The target is a FAS1-like dehydratase domain-containing protein from unclassified Desulfobacteraceae.

Target sequence: MPYYEDLKPGQKVISPSRTITDGMATVLIDVGGFTADQFNDEISANKTPLGWRAIPGRLVFALMGGLVERMKVFDTPGPGMLVGADKLVWKGPLRVGDTIHLEWEVTEMRETSNPRWGLVKNKETLLNQNDEVICTVEIAHLFEYKKNKDEQCSGKK

Starting minibinder: SDLSEDEEENLRENTRSLMAWAKKYRRKKGLGGDDEESKQKDKELLLHLAQIPGLDVEHVDKMVN

In silico complex, binder last:
């Protein structure tokens, strides 16, 4: 897992890929409570202008989070926390059966007042098996400093 | 309208990206064109695409008129 100091603006990381099987999509849609016929009924989906069953857009965002986790950048014991997400943009639909992967790129870094954590902002780009972009988002996470060994000393006050 | 500047920009970016996808998709199916019927079909697909994530379809419609 990278420390704050191991990262730099413009740095890219690529996630492993993942195939979204019919069984996986069905469970995800049901557990997520998405009841629209276009997500649950192939006959209904065939009547839409798209003509096939797409993954609900909010679940696409959840799948992006899972791909980031597979990159181990958020593996415990830290960075600890997702801070926020901005500029969530869907650039195309995701279809049941698609194989997806994620590009992760550092867009901004800044130190915080906390001696343990630096803030890293990154752009997440979800792509399918044809390298078509499906969704992008800007995310902020805390990353631990590599050289912050003095937190025992701060207890001295 | 009733959106802040940041909200307007976010929705405009979503609208632009989905419209580009819609035109590309229909062109791949041999359905693209610059006539009014083709433009209307592009818009119909766009509005469906916007509905999939739950974007405000009425505002998306206004942005492309």
């Amino acid at each position: 897992m990278p420390y704050y100091e191991d990262l730099k603006p413009g740095q890219k990381v690529i996630s492993p890929s993942r195939t979204i099987t019919d069984g996986m999509a069905t469970v995800l849609i049901d557990v997520g409570g998405f009841t629209a016929d276009q997500f649950n009924d192939e006959i209904s989906a065939n009547k839409t202008p798209l003509g096939w069953r797409a993954i609900p857009g909010r679940l696409v965002f959840a799948l992006m989070g899972g791909l980031v986790e597979r990159m181990k950048v958020f593996d415990t014991p830290g960075p600890g926390m997702l801070v926020g997400a901005d500029k969530l943009v869907w650039k195309g639909p995701l279809r049941v059966g698609d194989t997806i992967h994620l590009e992760w790129e550092v867009t901004e870094m800044r130190e915080t007042s906390n001696p343990r954590w630096g803030l890293v902002k990154n752009k997440e780009t979800l792509l399918n098996q044809n390298d078509e972009v499906i969704c992008t988002v800007e995310i902020a996470h805390l990353f631990e400093y590599k050289k912050n060994k003095d937190e025992q000393c701060s207890g001295k006050k | 309208s009733d959106l802040s500047e940041d909200e307007e920009e976010n929705l405009r970016e979503n609208t632009r990206s989905l419209m580009a996808w819609a035109k590309k998709y229909r062109r791949k199916k041999g359905l693209g064109g610059d006539d009014e019927e083709s433009k209307q079909k592009d818009k119909e697909l766009l509005l469906h695409l916007a509905q999939i994530p739950g974007l405000d379809v009425e505002h998306v419609d206004k942005m492309v008129n």

Every structure and every effect on binding described here is a computational prediction, not a measurement.

The first design makes the edit Leu49→Lys in the binder's second helix, where the leucine rests against the target's Pro93. This is predicted to weaken binding, and the starting sequence remains the running best. No reliable bound arrangement emerges, perhaps because a charged side chain suits the nonpolar proline ring poorly.

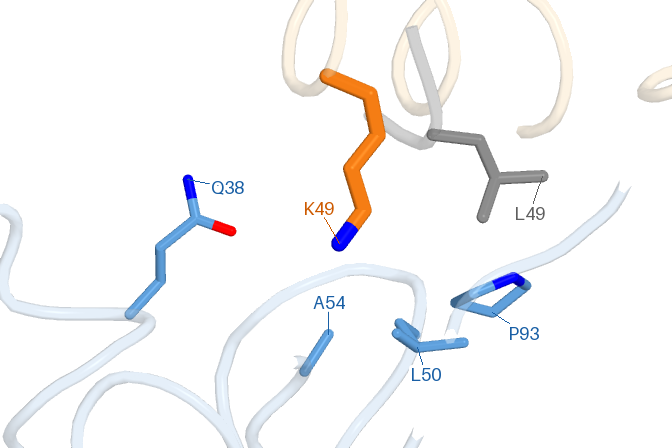
Leu49→Lys overlaid on the earlier pose near the target's Leu50 and Pro93, with the old side chain gray, the new one orange and target residues blue. Here and below, any dashes link polar atoms that lie close in one sampled model; some don't hold up in repeat predictions, and the text doesn't count them.

Next comes Glu13→Gln + Leu45→Lys. The glutamate touches the target's Val89, and the leucine its Pro49 and Leu50. The pair is predicted to be damaging and is dropped. The binder's placement becomes uncertain. Adding charge at a greasy contact is a plausible cause, though either edit could be responsible.

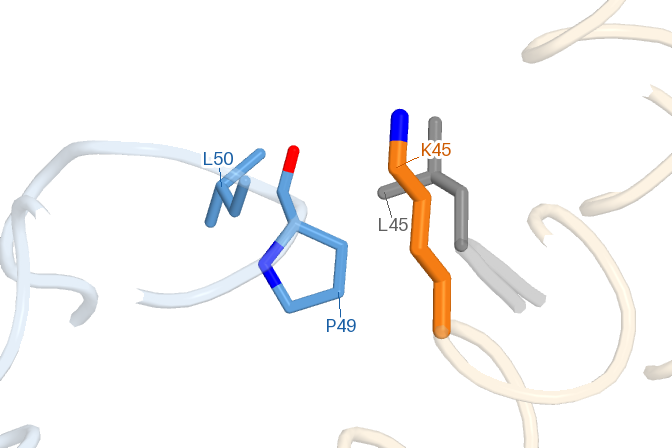
Leu45→Lys overlaid on the earlier pose, with the target's Pro49 and Leu50.

Leu18→Ala + Leu49→Phe changes one leucine lying against the target's Trp90 and Lys91 and another against its Pro93. Predicted binding diminishes, so both leucines stay. Again the complex cannot be modelled with confidence. Alanine may leave a gap, or phenylalanine may crowd its neighbours.

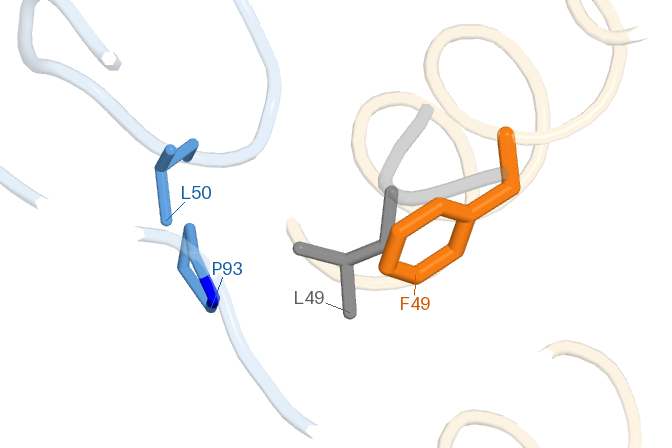
Leu49→Phe overlaid on the earlier pose, with the target's Leu50 and Pro93.

In Gln51→Arg + Pro53→His, the outgoing glutamine hydrogen-bonds to the target's Gln38, and the proline touches its Trp90. This design is predicted to strengthen binding greatly and becomes the running best. Arg51 only grazes Gln38, but His53 spans the target's Gly57, Trp90 and Pro93, while the binder's His48 gains contacts with Gln38 and Thr48. The histidine's broader reach may explain the gain, although the edits arrive together.

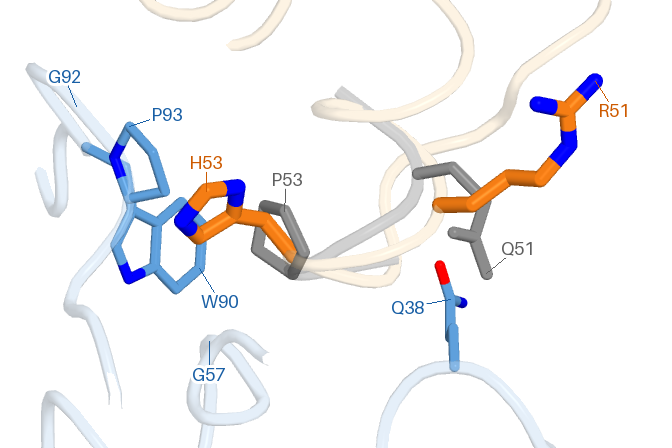
Gln51→Arg + Pro53→His, with the target's Gln38, Gly57, Trp90 and Pro93.

Leu49→Ile + Arg51→Glu revisits the residues beside the target's Pro93 and Gln38, respectively. It is predicted to weaken binding and is set aside. The new side chains make much the same contacts, but the binder's Tyr25 stops nestling against the target's Leu50, and His53 loses Pro93. Isoleucine's different branching or the reversed charge may shift the fit.

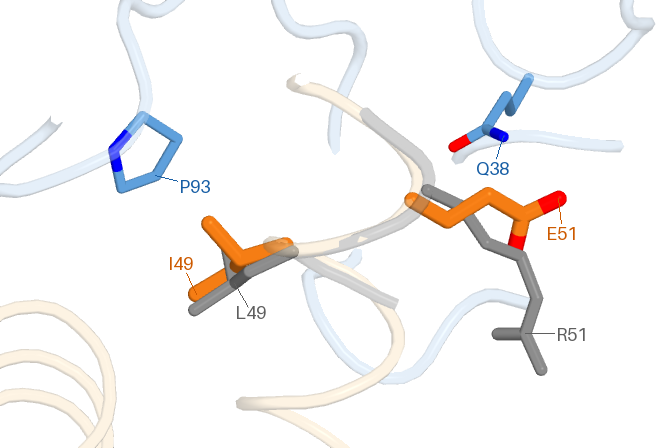
Leu49→Ile + Arg51→Glu, with the target's Gln38 and Pro93.

Trp21→Phe + Tyr25→Val turns to the first helix. The tryptophan covers the target's Leu50, Lys91, Gly92 and Pro93, while the tyrosine touches Leu50 and hydrogen-bonds to its backbone and to Trp52. The change is predicted to diminish binding and is not kept. Phe21 retains only Gly92 and Pro93, and Val25 makes no lasting contact. The smaller side chains seem unable to span this surface.

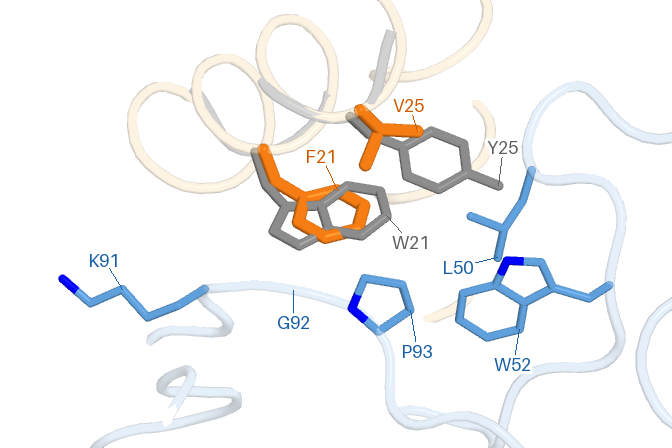
Trp21→Phe + Tyr25→Val, with the target's Leu50, Trp52, Lys91, Gly92 and Pro93.

Trp21→Asn + His53→Trp replaces that same tryptophan along with the histidine that meets the target's Gly57, Trp90 and Pro93. This is predicted to be severely damaging and is discarded. The model finds no convincing way to seat the binder. Asparagine probably exposes much of what tryptophan covered, and the larger ring at 53 may not fit.

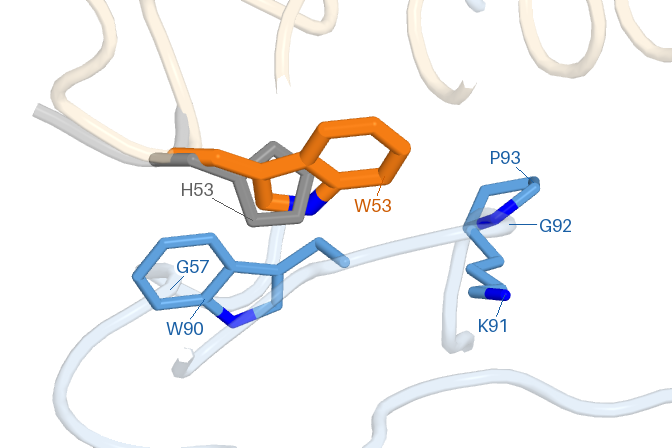
His53→Trp, with the target's Gly57, Trp90 and Pro93.

With Glu44→Thr + Arg51→Trp, both outgoing residues are peripheral, brushing the target's Pro49 and Gln38, respectively. The edits are predicted to be tolerated but bring no clear gain, so the running best stands. Thr44 stays marginal, while Trp51 lies across the target's Ala36, Gln38 and Phe39. The binder's His48 loses its hydrogen bond to the target's Thr48, possibly offsetting the added contact.

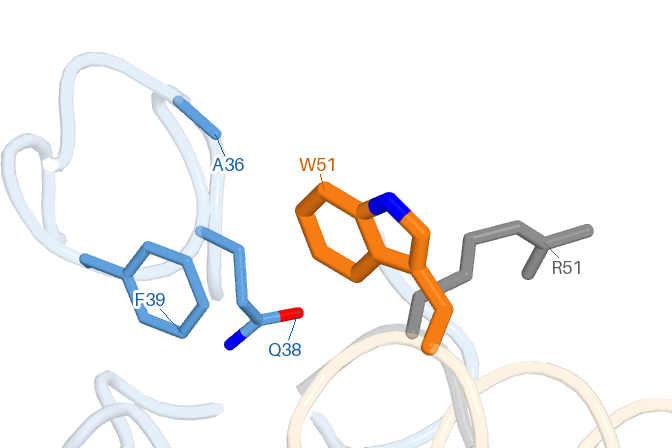
Arg51→Trp, with the target's Ala36, Gln38 and Phe39.

Arg51→Lys alone swaps the residue skimming the target's Gln38. Predicted binding is essentially unchanged, and arginine stays. Lysine makes equally little contact, as might be expected at the rim of an interface.

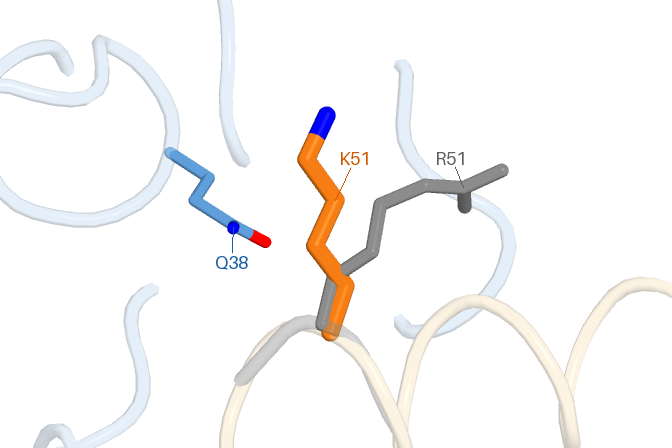
Arg51→Lys, with the target's Gln38.

Leu45→Met + Ile52→Asn alters the leucine on the target's Pro49 and Leu50 and the isoleucine on its Phe39 and Ala54. The design is predicted to weaken binding and goes no further. Met45 keeps the leucine's partners. Asn52 retains Phe39 and a backbone hydrogen bond to the target's Gly57, but trades Ala54 for a hydrogen bond to Gln38, which the binder's His48 no longer makes. A polar group may be a poor substitute for nonpolar bulk here.

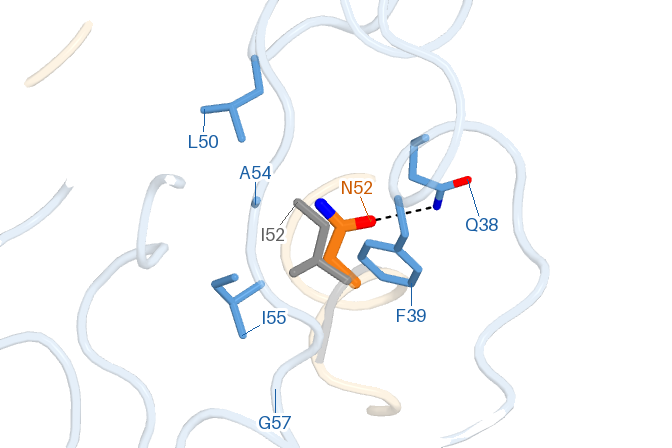
Ile52→Asn, with the target's Gln38, Phe39, Ala54 and Gly57.

His48→Gln edits a residue that hydrogen-bonds to the target's Gln38 and Thr48 and also touches its Pro49 and Leu50. It is predicted to boost binding and joins the running best. The glutamine gives up Gln38 and Pro49, keeps Thr48 and Leu50, and adds a hydrogen bond to Leu50's backbone. Its flexible amide probably reaches the loop's main chain more easily than a rigid ring can.

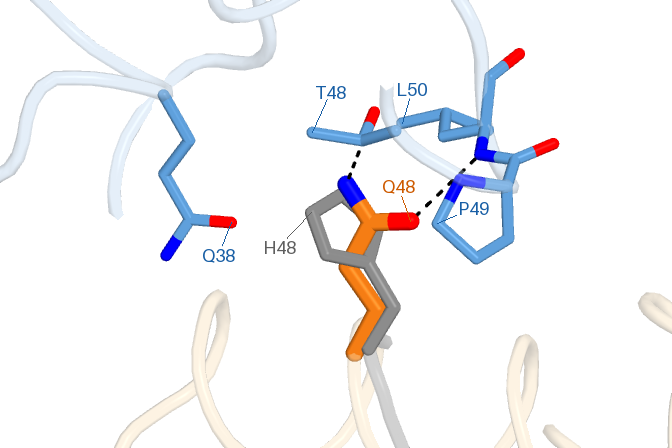
His48→Gln, with the target's Gln38, Thr48, Pro49 and Leu50.

Leu18→Phe + Leu55→Met replaces two leucines that both lean on the target's Trp90. The pair is predicted to be damaging and is left behind. Both newcomers make only glancing contact with Trp90, and a new salt bridge from the binder's Glu13 to the target's Lys91 does not compensate. Leucine's compact, branched shape appears to fit better at one or both sites.

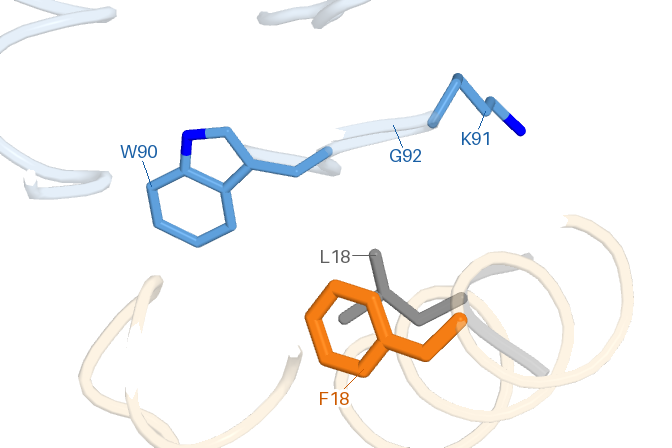
Leu18→Phe, with the target's Trp90, Lys91 and Gly92.

In Lys28→Gln + Leu45→Tyr, the lysine lightly touches the target's Glu132, and the leucine sits on its Pro49 and Leu50. Predicted binding weakens, leaving the running best as it is. Tyr45 keeps those partners and hydrogen-bonds to Pro49's backbone, but the binder's Tyr25 loses its bond to Leu50's backbone, and Gln28 has no stable partner. That rearrangement, or the loss of a positive charge near Glu132, could be the cost.

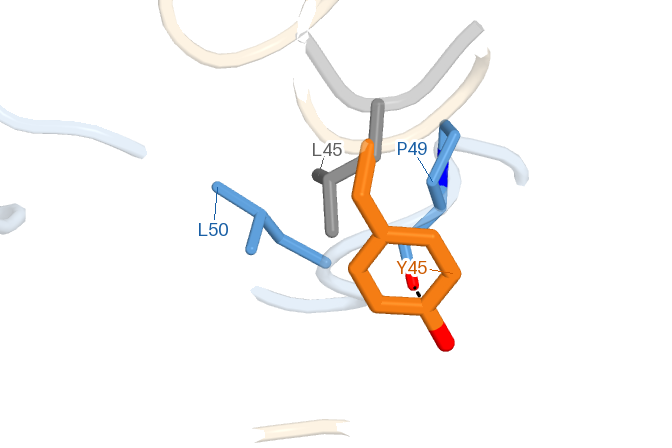
Leu45→Tyr, with the target's Pro49 and Leu50.

Asn10→Phe + Ser17→Ala changes an asparagine that skirts the target's Lys87, Leu88 and Val89, and a serine that touches its Lys91 and hydrogen-bonds to Trp90's backbone. This is predicted to be advantageous, and both edits enter the running best. Phe10 settles against Leu88, while Ala17 keeps Lys91 without the hydrogen bond. New nonpolar contact and alanine's preference for helices may both help, but their shares cannot be separated.

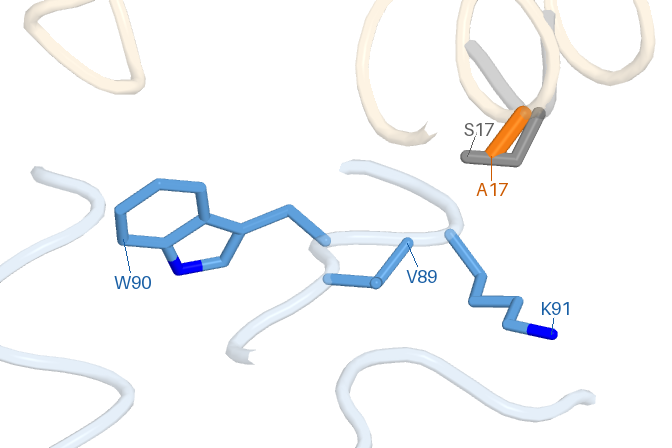
Ser17→Ala, with the target's Val89, Trp90 and Lys91.

Ala17→Asp + Leu45→Asn edits the alanine beside the target's Lys91 and the leucine against its Pro49 and Leu50. It is predicted to diminish binding sharply and is rejected. No dependable complex is obtained. Despite the nearby lysine, aspartate may be costly to bury next to the target's backbone, and asparagine lacks leucine's greasy surface.

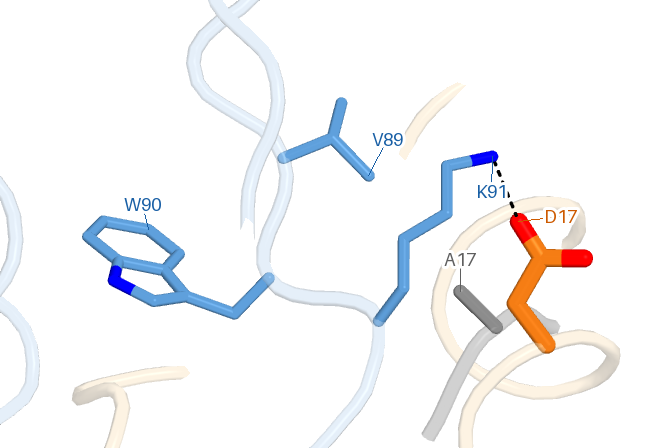
Ala17→Asp, with the target's Val89, Trp90 and Lys91.

Arg51→Gln restores the starting residue in place of an arginine at the fringe of the target's Gln38. The edit is predicted to be neutral, and arginine is retained. Glutamine now hardly reaches Gln38 either. This suggests that Pro53→His supplied most of the earlier gain from Gln51→Arg + Pro53→His.

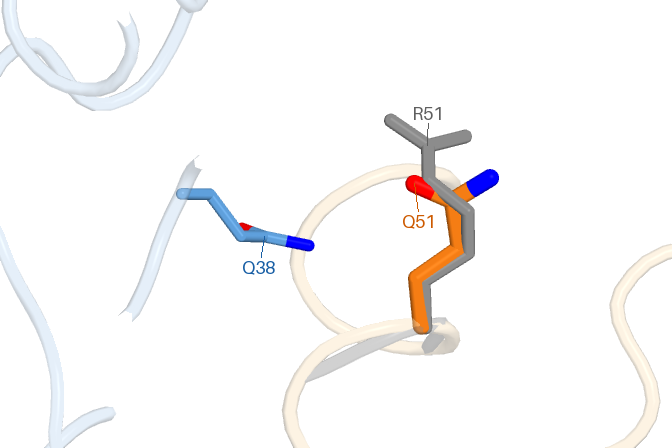
Arg51→Gln, with the target's Gln38.

Asn14→Phe replaces a side chain that touches the target's Val89 and hydrogen-bonds to the backbone of its Leu88 and Trp90. This is predicted to weaken binding greatly, so asparagine stays. Phe14 still meets Val89, but the hydrogen bonds vanish, and the binder's Leu18 loses Trp90. The target's backbone likely needs a polar partner here, which a phenyl ring cannot be.

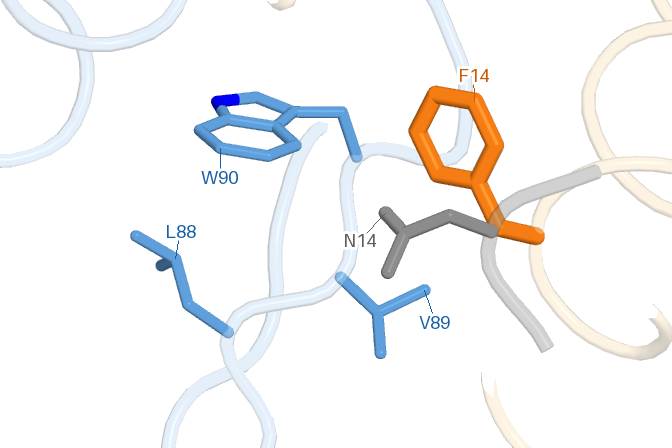
Asn14→Phe, with the target's Leu88, Val89 and Trp90.

Asn14→Met + Glu44→Phe changes the same backbone-binding asparagine and a glutamate at the edge of the target's Pro49. The combination is predicted to be severely damaging and is not adopted. The binder has no well-defined position. Methionine also cannot reproduce asparagine's hydrogen bonds, making it the likelier cause, though Phe44 may contribute.

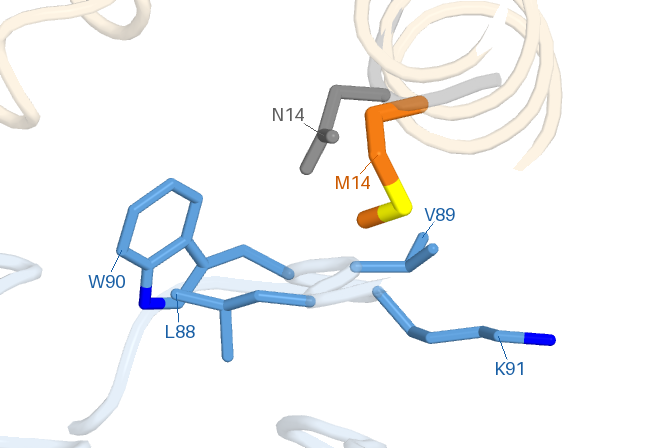
Asn14→Met overlaid on the earlier pose, with the target's Leu88, Val89 and Trp90.

The best design overall carries Asn10→Phe + Ser17→Ala + His48→Gln + Gln51→Arg + Pro53→His. It is predicted to bind far better than the starting minibinder, with a confidently modelled interface.

Its sequence: SDLSEDEEEFLRENTRALMAWAKKYRRKKGLGGDDEESKQKDKELLLQLARIHGLDVEHVDKMVN

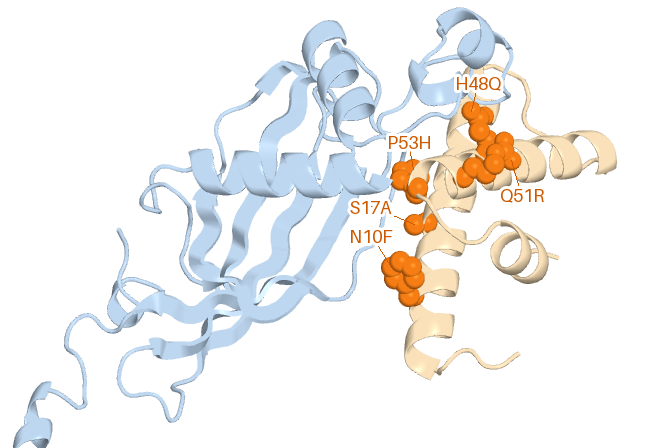
The whole final complex, with the target pale blue, the binder pale orange and side chains that differ from the start as orange spheres.

The predictions favor a binder that offers hydrogen bonds to the backbone of the target's loops and surrounds them with well-fitted nonpolar contact. The clearest cases are amides: the binder's Asn14 at the target's Leu88 and Trp90, and its Gln48 at the target's Thr48 and Leu50.

Along the binder's first helix, they favor phenylalanine at 10 together with a small alanine at 17, the large aromatics Trp21 and Tyr25, and Lys28, which forms a salt bridge with the target's Glu132 in the best design. Elsewhere they favor histidine at 53 against the target's Trp90 and Pro93, leucines at 18, 45, 49 and 55, and isoleucine at 52, though many of these were tested only in paired edits. Position 51 is permissive, accepting arginine, lysine, glutamine and, alongside Thr44, tryptophan.

The changes to avoid, by these predictions, are nonpolar replacements for the binder's Asn14, smaller residues in place of its Trp21 and Tyr25, and charged or small polar side chains at its greasy contacts.